The surface of this bacterial blue (type 1) copper domain-containing protein posed a mixed chemical problem. The site was built mostly from loops, with nonpolar side chains lying beside charged ones, so a binder had to cover the first kind without stranding the second away from water.

Target sequence: MPRFHNSGESSPDKVFERDTWVNADDIPHLVSEKDGKFRSSALDTDEKFSQTLSTAGTVEYFCMIHPKMTGKIVVTP

Starting 80-residue minibinder: SSLVDDFYEILAKIPLRVFRMLRNNRDDKDDIVDYVERTFRYLKRVFEERFDDDDDDGEERRFIRLLDSLFDALLDFVRR

In silico complex, binder last:
């Protein structure tokens, strides 16, 4: 089962805080923001992608090759 | 980047991981074979689901042939 891990998921992140995705799955994935604002390279197991989010609101992301593998981050001012 | 480019990026990670597993001597060959079999089977299935069966420019067929060839080559290499 695909697994992405964001270090701030248990509480809303604030703008300009750094968010980190980690691939906990043993197959590679990519992280893409739904409107194309950012996209990681391919991440193998335990590889990480970090992004500083500068706009408040809901950030939705997905894996480009698994579009049903989705997640979201709520970013507060 | 295109969807095909994303699949090539993912595909490229697999041989690199296989070589690291072989070099480190921490994984036995059965674990490496299992990784290759699961990952290639999964990637092929996902690729076929995301691409139209009508492949007028042959891009799907070329990628599938590459997957099959790389799969066979990696397994042969691991089992030596």
């Amino acid at each position: 089962m695909p697994r992405f891990h964001n270090s701030g998921e248990s509480s809303p992140d604030k703008v300009f805080e750094r968010d980190t995705w980690v691939n906990a799955d043993d197959i590679p994935h990519l992280v893409s923001e739904k409107d194309g604002k950012f996209r990681s390279s391919a991440l193998d197991t335990d590889e990480k992608f970090s992004q500083t989010l500068s706009t408040a609101g809901t950030v939705e992301y997905f894996c480009m090759i698994h579009p049903k593998m989705t997640g979201k981050i709520v970013v507060t001012p | 980047s295109s969807l095909v480019d994303d699949f090539y990026e993912i595909l490229a990670k697999i041989p690199l991981r296989v070589f690291r597993m072989l070099r480190n001597n921490r994984d036995d060959k059965d674990d490496i074979v299992d990784y290759v079999e699961r990952t290639f089977r999964y990637l092929k299935r996902v690729f076929e689901e995301r691409f139209d069966d009508d492949d007028d420019d042959g891009e799907e067929r070329r990628f599938i042939r590459l997957l099959d060839s790389l799969f066979d080559a990696l397994l042969d290499f691991v089992r030596r």

All structures and all changes in binding were computed, not measured. The binder's first helix ran across the target's P28, L30 and I65 and reached its charged R39, D44 and E47, while the second faced its I27, H66 and P67. Each variant was made from, and compared with, the best design so far, called the baseline. Swapped positions always belong to the binder.

## Variant 1: position 6

The first swap was D to A at position 6, where aspartate had packed against the target's L30 and M64 and formed a salt bridge with its R39. It was expected to strengthen the complex and entered the baseline. Alanine kept the packing, although this bridge and one from binder R38 to target D26 disappeared. Removing a charge from nonpolar surroundings probably outweighed those losses.

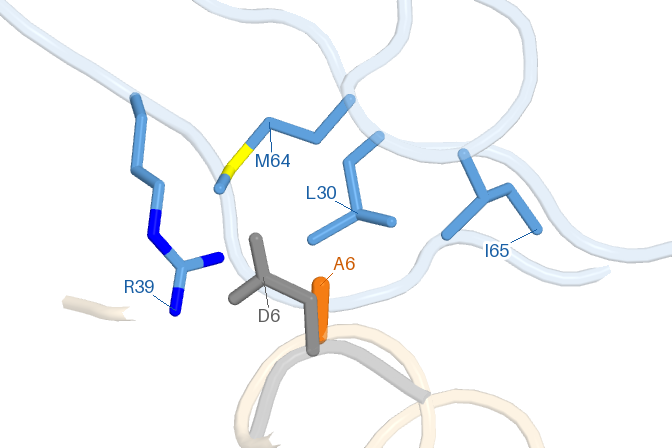
D to A at position 6 near target L30, R39, M64 and I65, with the old side chain gray, the new one orange and target residues blue. These views use one predicted model apiece and draw its polar contacts as dashes; some don't hold up in repeat predictions, and the text doesn't count them.

## Variant 2: position 17

R to W at position 17 replaced a first-helix arginine that paired with the target's D44 and hydrogen-bonded to its T45. The substitution sharply reduced predicted affinity. No reliable binding geometry emerged, perhaps because the bulky indole could not reproduce those polar contacts.

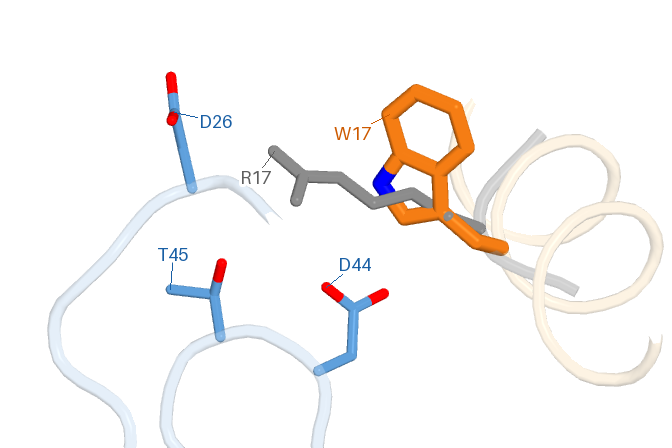
R to W at position 17, laid onto the earlier pose, with target D26, D44 and T45.

## Variant 3: positions 3 and 42

L to A at position 3 accompanied Y to L at position 42. Leucine had touched the target's M64, while tyrosine had rested on its I27 and hydrogen-bonded to its H66. Together they yielded a far looser binder in the model, with uncertain placement. Lost packing or the lost hydroxyl could have been responsible.

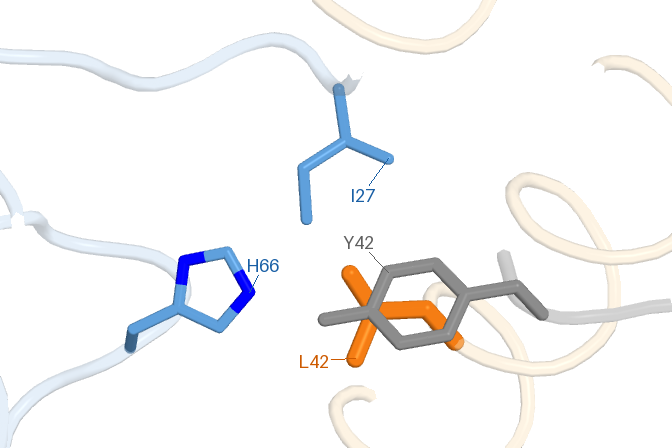
Y to L at position 42, with target I27 and H66.

## Variant 4: position 7

F to V at position 7 shortened a side chain that lay against the target's I65. For predicted binding, this was very harmful. Valine scarcely reached I65, suggesting that the ring's length mattered. Binder R50 also left target P67, although binder R38 regained its bridge.

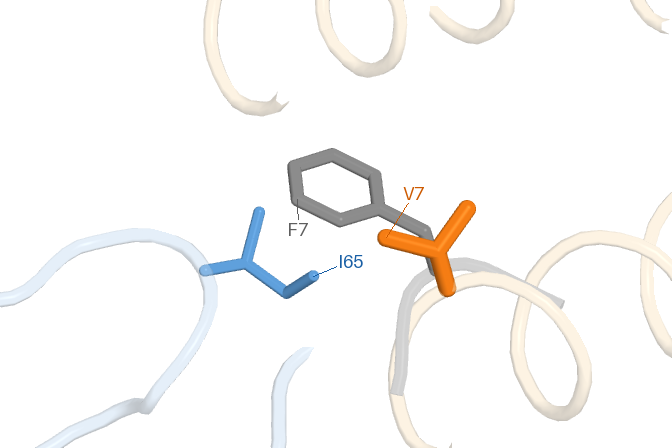
F to V at position 7, with target I65.

## Variant 5: positions 7 and 17

F to Y at position 7 and R to Y at position 17 altered the residues contacting the target's I65 and its D44 and T45, respectively. The pair was expected to weaken the complex greatly. The model settled on no convincing arrangement, and neither swap could be blamed alone.

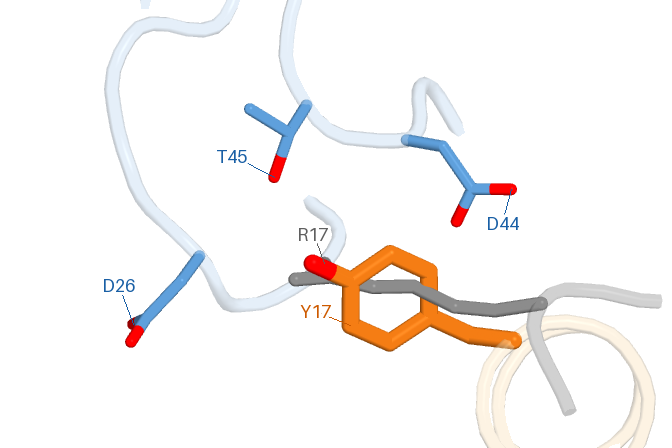
R to Y at position 17, with target D26, D44 and T45.

## Variant 6: position 17

R to F at position 17 exchanged the partner of target D44 and T45 for a plain ring. Predicted affinity fell steeply, and the binder could not be placed with confidence. Phenylalanine offered no hydrogen-bond donor, which likely left those polar groups unsatisfied.

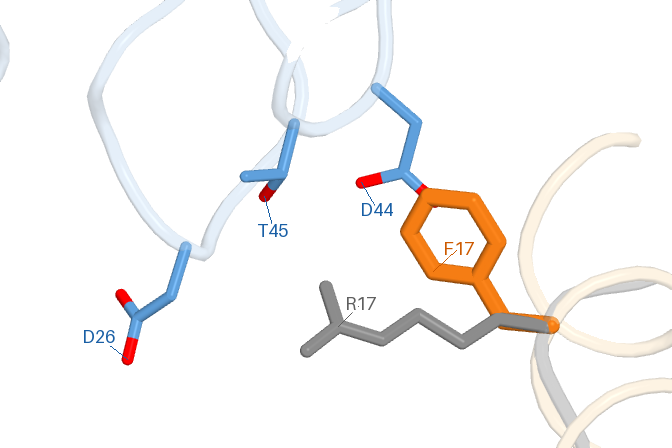
R to F at position 17, superposed on the earlier pose, with target D26, D44 and T45.

## Variant 7: position 13

K to N at position 13 replaced a lysine that lay along the target's P28, A42 and L43 and formed a salt bridge with its E47. This yielded a much looser predicted binder, with no dependable pose. Short, neutral asparagine presumably supplied neither the reach nor the charge.

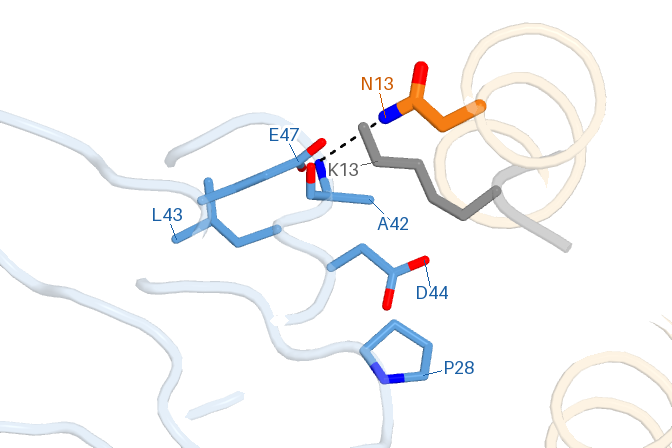
K to N at position 13, with target P28, A42, L43 and E47.

## Variant 8: position 10

I to F at position 10 changed a residue surrounded by the target's P28, H29, L30, A42 and I65. For computed binding, the swap was beneficial, and it joined the baseline. The ring packed on just P28 and I65, while binder A6 gained target I65 and binder E9 gained target S41. The helix may have seated better around a broad, flat side chain.

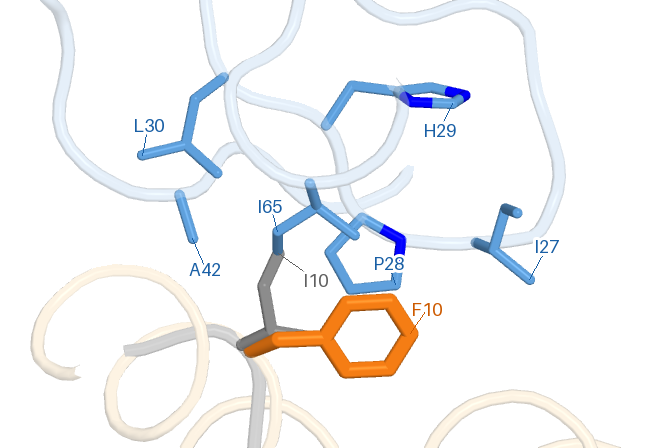
I to F at position 10, with target P28, H29, L30, A42 and I65.

## Variant 9: positions 3 and 6

L to F at position 3 came with A to G at position 6. Leucine had contacted the target's M64, and alanine its L30 and I65. A far weaker complex was expected, and its geometry was unresolved. The ring may have crowded the interface, or glycine may have loosened the helix.

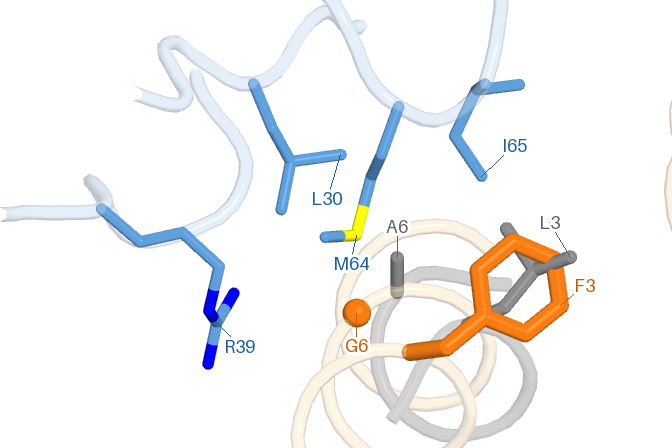
A to G at position 6 and L to F at position 3, with target L30, M64 and I65.

## Variant 10: positions 10 and 13

F to Y at position 10 was combined with K to E at position 13. Phenylalanine had covered the target's P28 and I65, and lysine had paired with its E47. The substitutions greatly reduced predicted affinity, leaving no credible pose. Repulsion from target D44 and E47 was plausible, but the added hydroxyl could also have contributed.

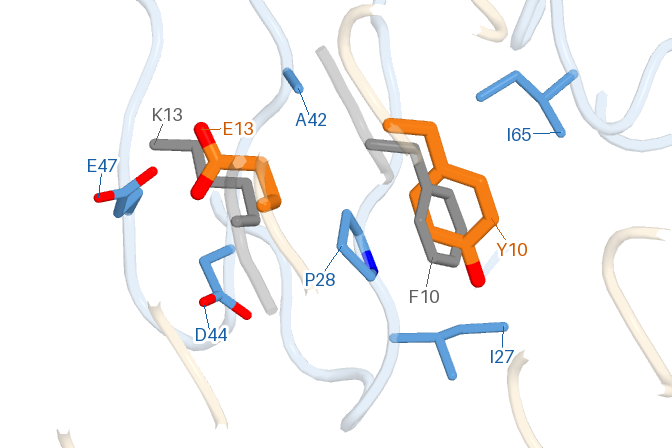
F to Y at position 10 and K to E at position 13, with target P28, D44, E47 and I65.

## Variant 11: position 17

R to Y at position 17, now alone and alongside binder F10, again replaced the partner of target D44 and T45. It yielded a predicted binder about equal to the baseline and was not retained. Tyrosine hydrogen-bonded to both residues and packed on target D26, I27 and P28, while contacts elsewhere shifted. Those bonds, unavailable to phenylalanine, may have compensated for the missing charge.

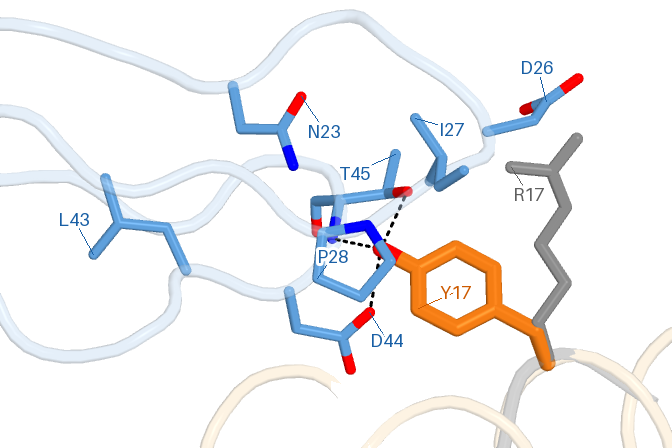
R to Y at position 17, with the old binder laid onto the new pose, near target D26, I27, P28, D44 and T45.

## Variant 12: position 17

R to K at position 17 kept the positive charge that had met target D44, beside T45. For modelled binding, it was strongly harmful. Lysine only grazed target D26, D44 and T45, suggesting that reach and hydrogen-bond geometry mattered more than charge alone.

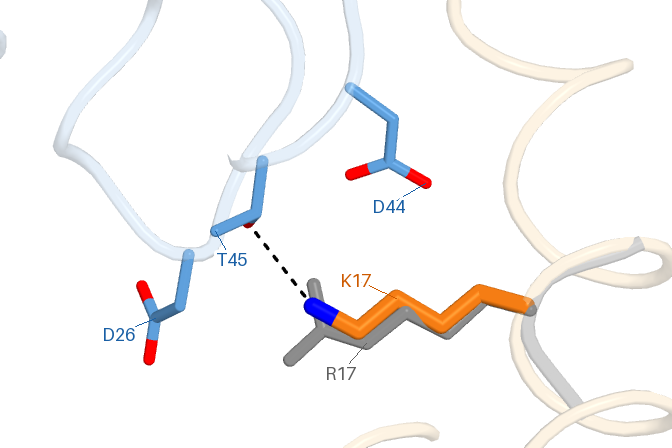
R to K at position 17, with target D26, D44 and T45.

## Variant 13: position 6

A to V at position 6 enlarged the residue facing the target's L30 and I65. The swap was expected to weaken the complex severely. Valine added target M64, but binder E9 lost target S41 and binder K13 lost target D44. Its branched side chain may have nudged the helix out of place.

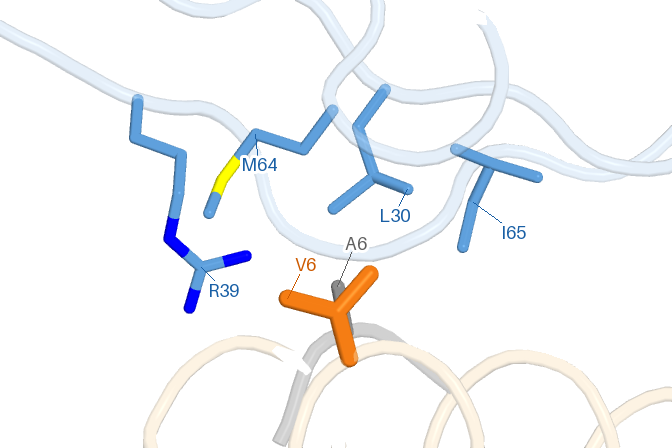
A to V at position 6, with target L30, M64 and I65.

## Variant 14: positions 10 and 42

F to M at position 10 and Y to H at position 42 replaced rings that packed on the target's P28 and I65 and on its I27, respectively. The substitutions reduced predicted affinity. Methionine kept both contacts and added target L30, and histidine kept I27 and hydrogen-bonded to target H66. However, the neighbouring contacts gained with F10 vanished, hinting at poorer seating that could not be assigned to either swap.

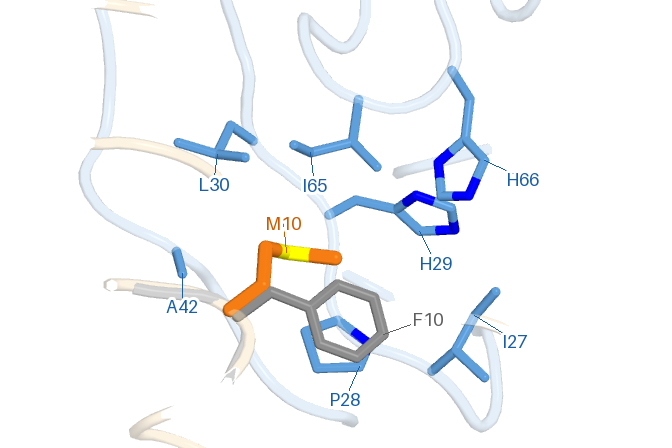
F to M at position 10, with target P28, L30 and I65.

## Variant 15: position 6

A to S at position 6 added a hydroxyl to the residue touching target L30 and I65. The resulting binder was predicted to be roughly equivalent, so alanine stayed. Serine kept that packing, touched target M64 and hydrogen-bonded to target R39. It was apparently small enough to fit, with the new bond perhaps offsetting the cost of burying a polar group.

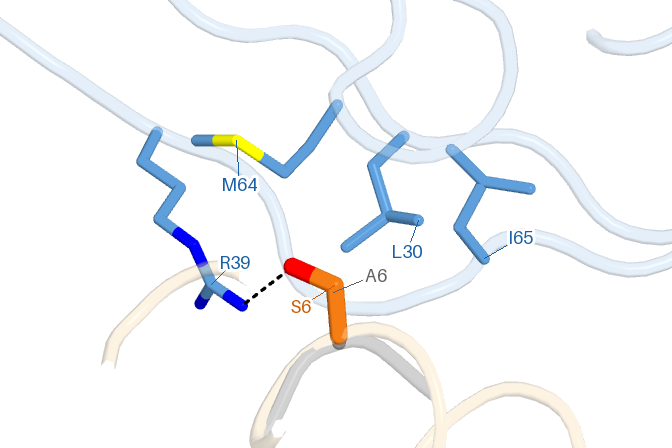
A to S at position 6, with target L30, R39, M64 and I65.

## Variant 16: positions 3 and 53

L to V at position 3 was paired with D to A at position 53. Leucine had packed on the target's M64, whereas the aspartate sat in a loop without lasting target contact. For predicted binding, the pair was beneficial, and both entered the baseline. Valine only brushed M64 and alanine made no steady contact, so the interface did not explain the gain.

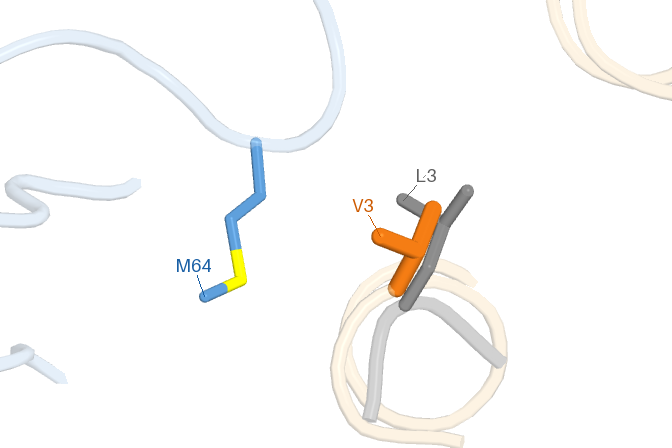
L to V at position 3, with target M64.

## Variant 17: positions 42 and 69

Y to A at position 42 came with S to R at position 69. Tyrosine had packed on the target's I27 and H66 and hydrogen-bonded to the latter, while serine, in the third helix, had no regular target partner. The complex was expected to be much weaker. Neither new residue engaged the target, making the missing ring the likelier, though unproven, cause.

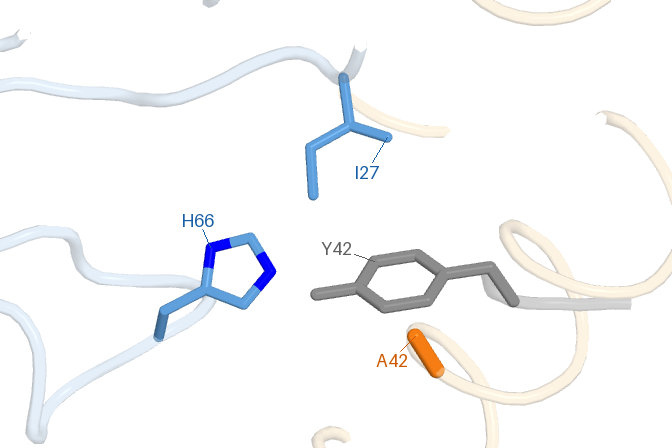
Y to A at position 42, with target I27 and H66.

## Variant 18: position 10

F to A at position 10 removed the ring spanning the target's P28 and I65. The substitution lowered predicted affinity. Alanine retained only P28, probably leaving the patch underfilled, even though binder V46 gained contact with target H66.

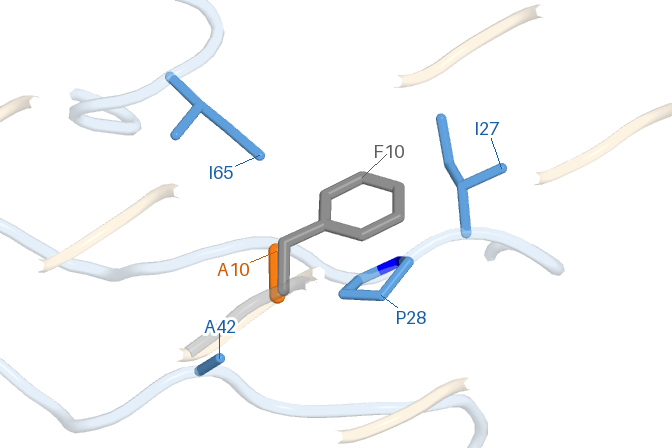
F to A at position 10, with target P28 and I65.

## Variant 19: positions 14 and 36

I to V at position 14 and V to I at position 36 altered first- and second-helix residues with no persistent target contacts. They yielded a looser binder in the model. Neither replacement engaged the target, so the contacts offered no explanation.

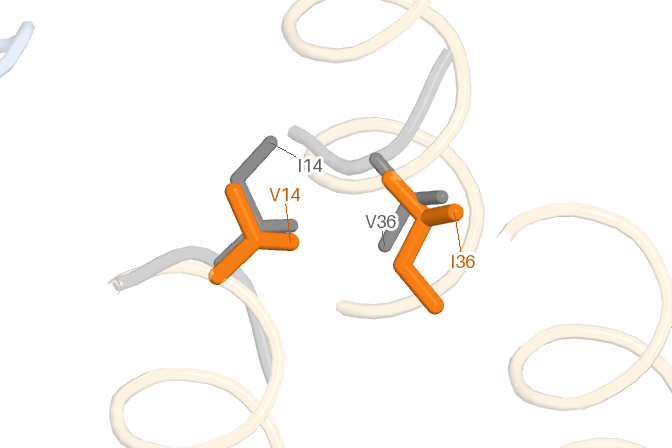
I to V at position 14 and V to I at position 36, with no target residue close enough to be drawn.

## The resulting design

The best design was variant 16, predicted to bind far better than the start and with a confidently modelled interface. It carried L to V at position 3, D to A at position 6, I to F at position 10 and D to A at position 53.

Final sequence: SSVVDAFYEFLAKIPLRVFRMLRNNRDDKDDIVDYVERTFRYLKRVFEERFDADDDDGEERRFIRLLDSLFDALLDFVRR

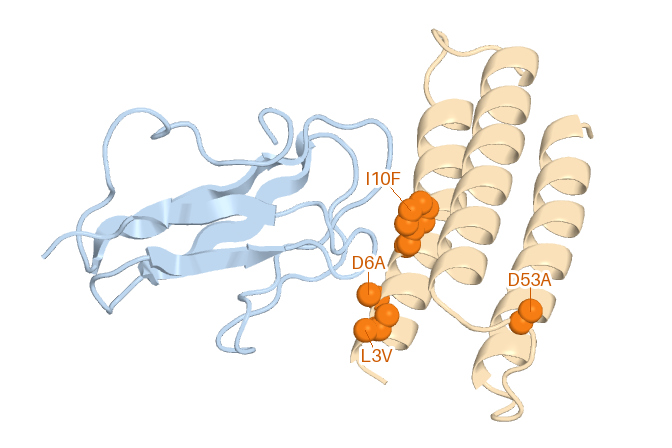
The final complex, with the target pale blue, the binder pale orange and the side chains that differ from the start as orange spheres.

## What the target wanted

On the nonpolar patch, the predictions favored phenylalanine at binder positions 7 and 10, covering the target's I65 and P28, and a small neutral residue, alanine or serine, at position 6 beside its L30 and M64. Tyrosine at position 42 suited the target's I27 and H66, although it was only replaced in combination with other swaps.

Along the acidic edge, they favored lysine at position 13, reaching the target's E47, and arginine at position 17, bonding to its D26, D44 and T45, with tyrosine a comparable alternative in the F10 baseline. Binder E9, R20 and R50 also contacted the target's R39, D44 and M64 backbone, respectively, but were never varied.

The predictions argued against aspartate or valine at position 6, shortening the side chains at positions 7, 10 or 13, and lysine, phenylalanine or tryptophan at position 17.